Researcher: The target is a helix-turn-helix protein from Burkholderiaceae.

Target sequence: MTTAPSSPLTVKEAAQALAVSDGRVMQFLRAGVLTRAANPDPSSVLGRPKHHVDPSSVEALRLARALAQVDKTSREARRQTFLAGRQRLQTLRDAQAQGLLTPADAARELGVSRQMLHFHVHRGNLVTVTVAGRRLVQRSDLDVFKQLRDER

Starting minibinder sequence: SRTLTINAFLQLDDGDFVPITITVEIEDDDDGDVPGEVEELVEVVVEDANGNTETIELLVIVKFDENGNIVSVEVISEEGIDVVPVSVEVDQ

The two are predicted to dock like this:
Amino acid sequence: MTTAPSSPLTVKEAAQALAVSDGRVMQFLRAGVLTRAANPDPSSVLGRPKHHVDPSSVEALRLARALAQVDKTSREARRQTFLAGRQRLQTLRDAQAQGLLTPADAARELGVSRQMLHFHVHRGNLVTVTVAGRRLVQRSDLDVFKQLRDER
Amino acid sequence: SRTLTINAFLQLDDGDFVPITITVEIEDDDDGDVPGEVEELVEVVVEDANGNTETIELLVIVKFDENGNIVSVEVISEEGIDVVPVSVEVDQ
């Protein structure tokens, strides 16, 4: 389970560890994504040489792929996800260029933690607007909040 | 803030792999306010075997658990270029 083999893996063993085809492992080896290891049995006769893979590189790739959650989502679905994300980020960037503040920026300006800022928003003391699914603070609303706080 | 470093390979249409490094700055959370997800649009410059360069936009989506640990990283291109992550590192 946590015992890593110290011996080189065959391409088939690497493919099984990564849940990919043997051909995909060969692509990774050619590209340097996986590292070749010394062939422990160089006595291969008149056949294609057996490729071996460094087990540390296989484990590193396995962990990285698990974090990335590589899936078989269609190319079109991925394209649509990208376009939607780009549009959201562009909308947020435009709003910030127009003077809307992120909660982090608003908290910094008020001199409070972000937790305290969320408390003020939750209680209705600080007004926010929603832009592309994110809460932002208009300068005018922040100024009103500051004015009311100071008058106390 | 924390710096997220993603080392990966882009697989080009001709089958070649180009190494890339993606850096995303993640703003620190005060007092346990854990963000569930961060989106970032990054540009990487890639060079093909002929020396031609191209700038590619990548959408990076990072998801966190309640303790602020990264539980997933997704890297997406508009043109469907495969991204093969190799490592994900977090520096403070």

Modeller: All structures and effects on binding here are computed, not measured.

Researcher: Does E27R+L59M+I70Y in the binder do anything to binding?

Modeller: Yes, it is predicted to weaken it. On the binder's fourth strand, M59 keeps leucine's contacts with target F82 and G85 but loses T81. The two loop mutations give up faint contacts with target A104 and L67, and the binder shifts. No single mutation can be blamed.

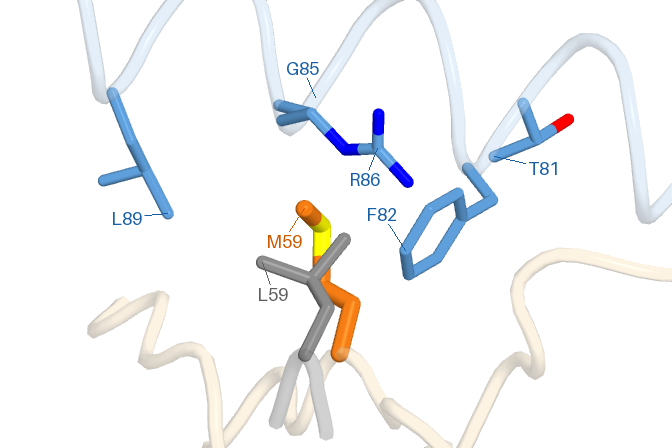
L59M beside target T81, F82 and G85, with the old side chain gray, the new one orange and target residues blue. These views use one predicted model apiece and draw its polar contacts as dashes; the text goes by what most predictions agree on, which may be fewer bonds.

Researcher: Is the L59T mutant a poorer binder than the starting design?

Modeller: Yes, far poorer in the prediction, with no reliable placement on the target. Leucine lies against the target helix at T81, F82 and G85, and threonine is probably too short and polar to cover that patch.

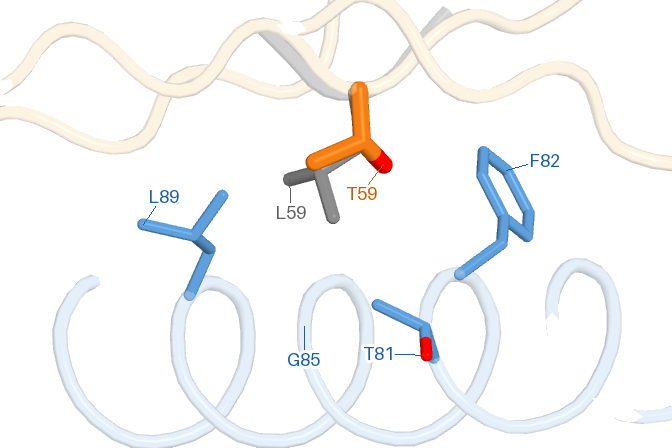
L59T laid onto the earlier design's pose, near target T81, F82, G85 and L89.

Researcher: How does S87I look for binding?

Modeller: Unremarkable, with predicted binding about the same. Serine on the binder's sixth strand only grazes target A64. The pose shifts and isoleucine finds no lasting partner, so its added nonpolar surface apparently goes unused.

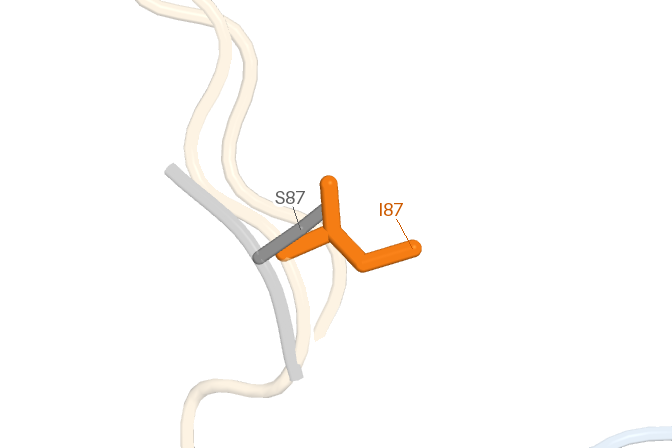
S87I, with the old binder laid onto the new pose and no target residue near enough to draw.

Researcher: Is the V86I version a better binder than the starting design?

Modeller: No, they are predicted to be on par. Valine, also on strand six, brushes target V33, A60 and A64. The longer isoleucine settles against V33, without evident benefit.

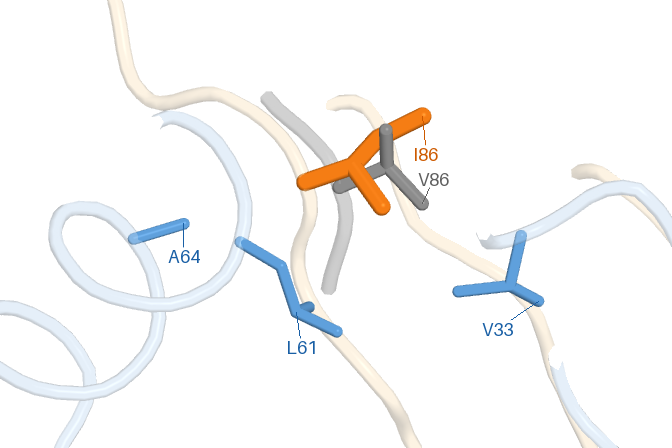
V86I with target V33, L61 and A64.

Researcher: I need a binder at least as good as the starting design. Does F9R+V84A+P85F clear that bar?

Modeller: Yes, it is expected to match it. These strand positions lose their contacts with target G32, V33, F28, A64 and A68, while the binder moves and its L41 reaches target L89. The contacts don't explain why so much loss is tolerated.

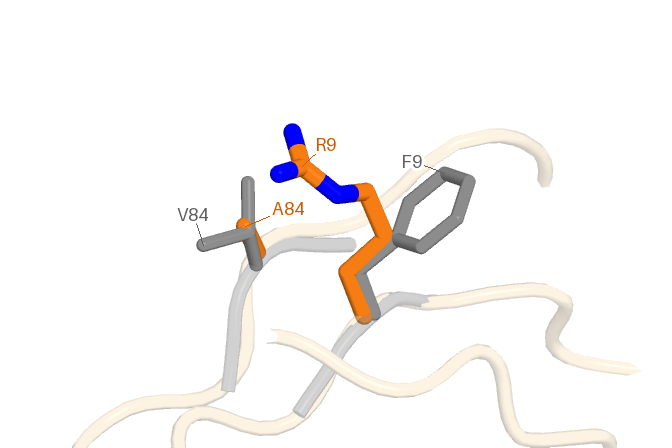
F9R and V84A, with the old binder laid onto the new pose and no target residue within drawing range.

Researcher: How does E27D+D33P+L41I affect the favorability of binding?

Modeller: As modelled, it is essentially unaffected. On binder strand three, I41 keeps leucine's contacts with target F82 and R86 and adds L89. In the loop, binder D27 only skims target A104 and R114, and position 33 still has no steady partner.

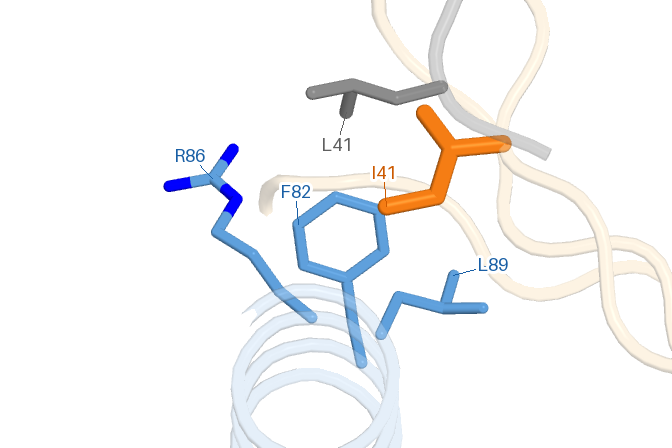
L41I against target F82, R86 and L89.

Researcher: Does F9Y+V84F+P85Y change binding at all?

Modeller: Not really, it is predicted to be neutral. Binder Y9 stays against target G32 and V33, adding a hydrogen bond to that glycine's backbone. Binder F84 still meets target F28, and binder Y85 target A64 and A68. Larger rings on the same partners seem to add little.

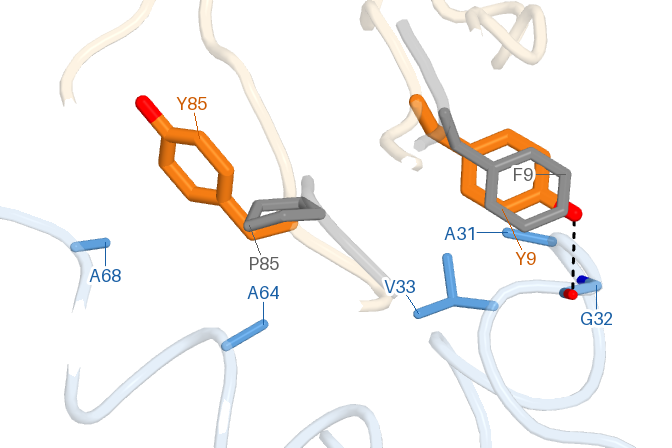
F9Y and P85Y with target G32, V33, A64 and A68.

Researcher: Is E27D+V34D+L41I a poorer binder than the starting design?

Modeller: No, it is predicted to bind better, and it becomes the best design so far. Binder position 27, formerly just brushing target A104, now forms a salt bridge with target R114, and binder I41 again adds target L89. Elsewhere, binder D33 pairs with target R135. Position 34 has no steady contact before or after. A more acidic loop may suit these arginines, but E27D+L41I gave no gain alongside D33P, so the credit stays with the combination.

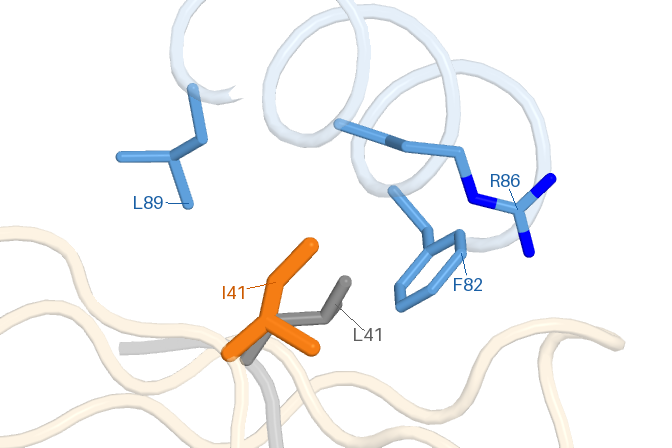
L41I beside target F82, R86 and L89.

Researcher: On that new background, how does D82L look?

Modeller: Very promising: predicted binding improves greatly, and the mutation is carried forward. The binder's loop aspartate formed a salt bridge with target R24, whereas leucine nestles against target A68, D71 and R78. The pose shifts, bringing binder F9 onto target A60, L61 and A64, while binder Q11 loses its hydrogen bond to target R24. Nonpolar packing along this helical surface seems worth more than the polar links surrendered.

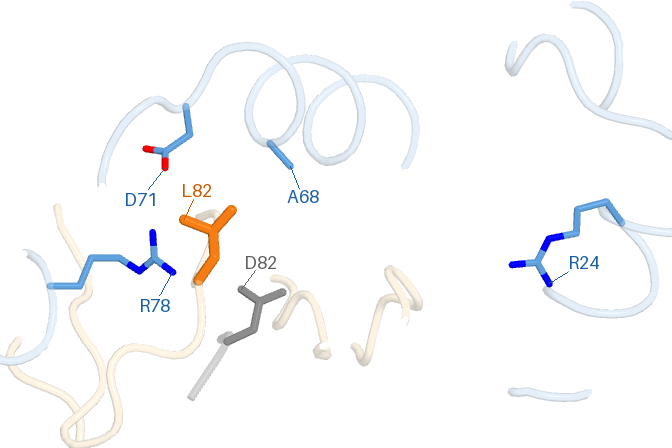
D82L with target R24, A68, D71 and R78.

Researcher: Is G32D+I41L+L82N a better binder than the best design so far?

Modeller: No, it is predicted to be far poorer. Binder N82 hardly reaches target A68, D71 and R78, where leucine sat snugly. Binder L41 keeps isoleucine's partners, and binder D32 gains a contact with target H118. Losing the packing at binder position 82 is a plausible cause, though it isn't isolated.

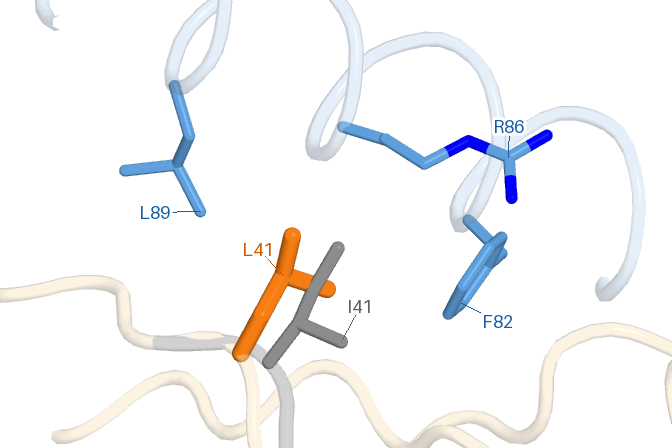
I41L near target F82, R86 and L89.

Researcher: Does L10I+G32D+I41L at least match the best design so far?

Modeller: No, its predicted binding falls short. Binder position 10 makes no stable contact either way, D32 gains a salt bridge to target R114, and position 41 keeps its partners. Elsewhere, binder D29 loses packing against target R114, and binder L82 against target D71. The drop is smaller than with the previous mutant, which fits a role for binder L82.

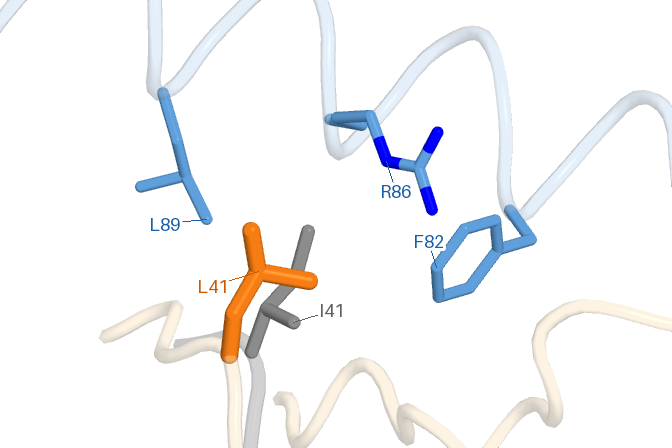
I41L facing target F82, R86 and L89.

Researcher: What does G32D+I76Y+I81L do to the favorability of binding?

Modeller: It is computed to stay about level. On binder strand five, tyrosine covers target R78, T81 and F82 as isoleucine did, suggesting room for a ring. Binder L81 rests on target R75, which isoleucine only grazed, and binder D32 finds no steady partner.

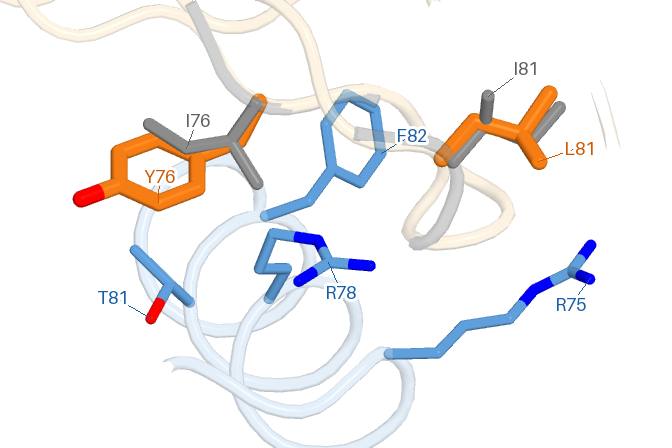
I76Y and I81L with target R75, R78, T81 and F82.

Researcher: Does G32D alone do anything to binding?

Modeller: Not really, the prediction is neutral, although the binder's aspartate forms a salt bridge with target R114 that glycine could not. An exposed ion pair may barely repay the cost of shedding water. This points suspicion at the other mutations in the two weaker G32D mutants, including their shared I41L.

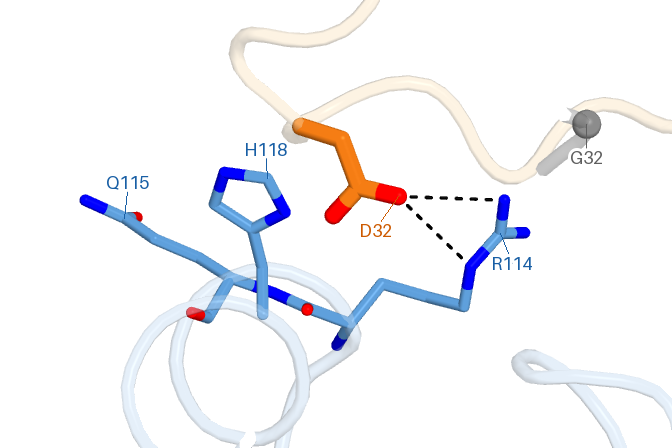
G32D near target R114, Q115 and H118, with the old binder laid onto the new pose.

Researcher: Is V86A a poorer binder than the best design so far?

Modeller: Yes, it is predicted to be poorer. In the current pose, binder V86 fits against target A60, L63 and A64, while alanine scarcely reaches A60. Removing two methyl groups probably leaves this nonpolar helix face underfilled.

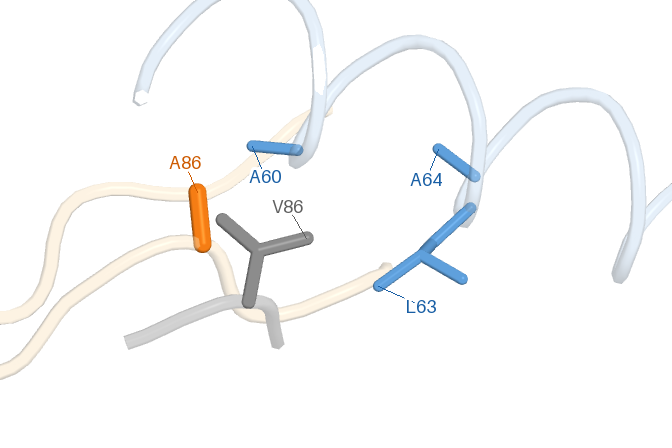
V86A opposite target A60, L63 and A64.

Researcher: How does D27E+D29S+I81L look for binding?

Modeller: Unremarkable, with modelled binding unchanged. Serine gives up binder D29's salt bridge and hydrogen bond to target R114 and its contact with target A104, while position 27 stays at the fringe. Binder L81 leans on target R75, and binder D28 gains a backbone hydrogen bond to target R114, which may compensate.

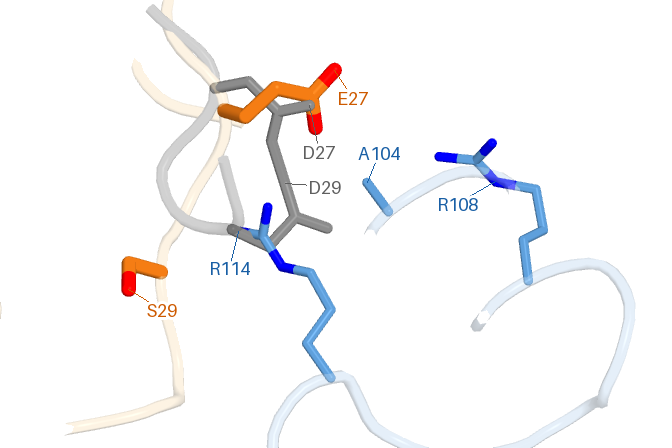
D29S and D27E with target A104, R108 and R114.

Researcher: Is the L59R version better than the best design so far?

Modeller: No, it is predicted to bind far more poorly. Arginine still touches target F82 and G85 and adds a hydrogen bond to the target's T81 backbone, but it brings positive charge close to target R88. Binder I41 also loses target F82, and binder I76 loses target R78. Repulsion and disturbed packing probably outweigh the new bond.

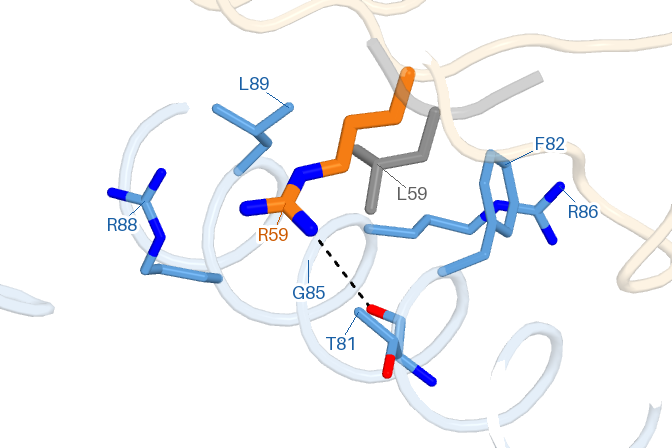
L59R among target T81, F82, G85 and R88.

Researcher: I need to at least equal the best design so far. Does P19I+V38E+I76M manage that?

Modeller: No, it is expected to fall short. On binder strand two, I19 loosens proline's contact with target V33. On strand three, E38 turns a faint contact with target R134 into a salt bridge, and M76 keeps isoleucine's partners. Elsewhere, binder D13 loses its salt bridge to target R75, and binder F17 its contact with target L61. These losses may outweigh the gain, but the mutations' effects can't be separated.

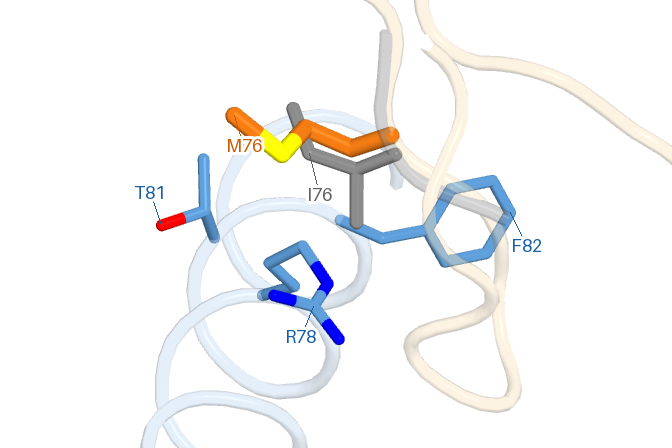
I76M against target R78, T81 and F82.

Researcher: Which design is best overall?

Modeller: The one carrying E27D+V34D+L41I+D82L, predicted to bind far better than the start.

Its sequence: SRTLTINAFLQLDDGDFVPITITVEIDDDDDGDDPGEVEEIVEVVVEDANGNTETIELLVIVKFDENGNIVSVEVISEEGILVVPVSVEVDQ

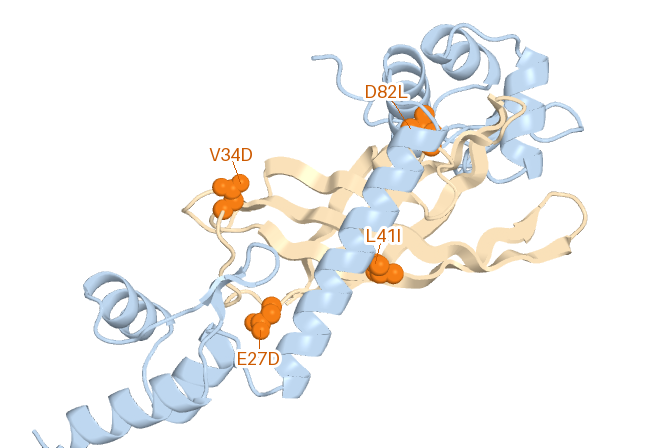
The final complex, with the target pale blue, the binder pale orange and side chains that differ from the start as orange spheres.

Researcher: What does this target want from a binder?

Modeller: The predictions favor nonpolar side chains laid along its helices. Binder L59, I41 and I76 surround target F82. Leucine is preferred at 59, isoleucine is the safer choice at 41, and 76 appears to tolerate tyrosine. Binder position 82 favors leucine against target A68, D71 and R78. Position 86 needs about valine's bulk, joining binder F9, F17 and V84 around target A64.

Acidic residues border this core, with binder E39 meeting target R88, binder E57 and E78 meeting target R86, and binder D29 and D31 meeting target R114, though an extra salt bridge need not help. The predictions argue against threonine or arginine at binder position 59, aspartate and probably asparagine at 82, and alanine at 86.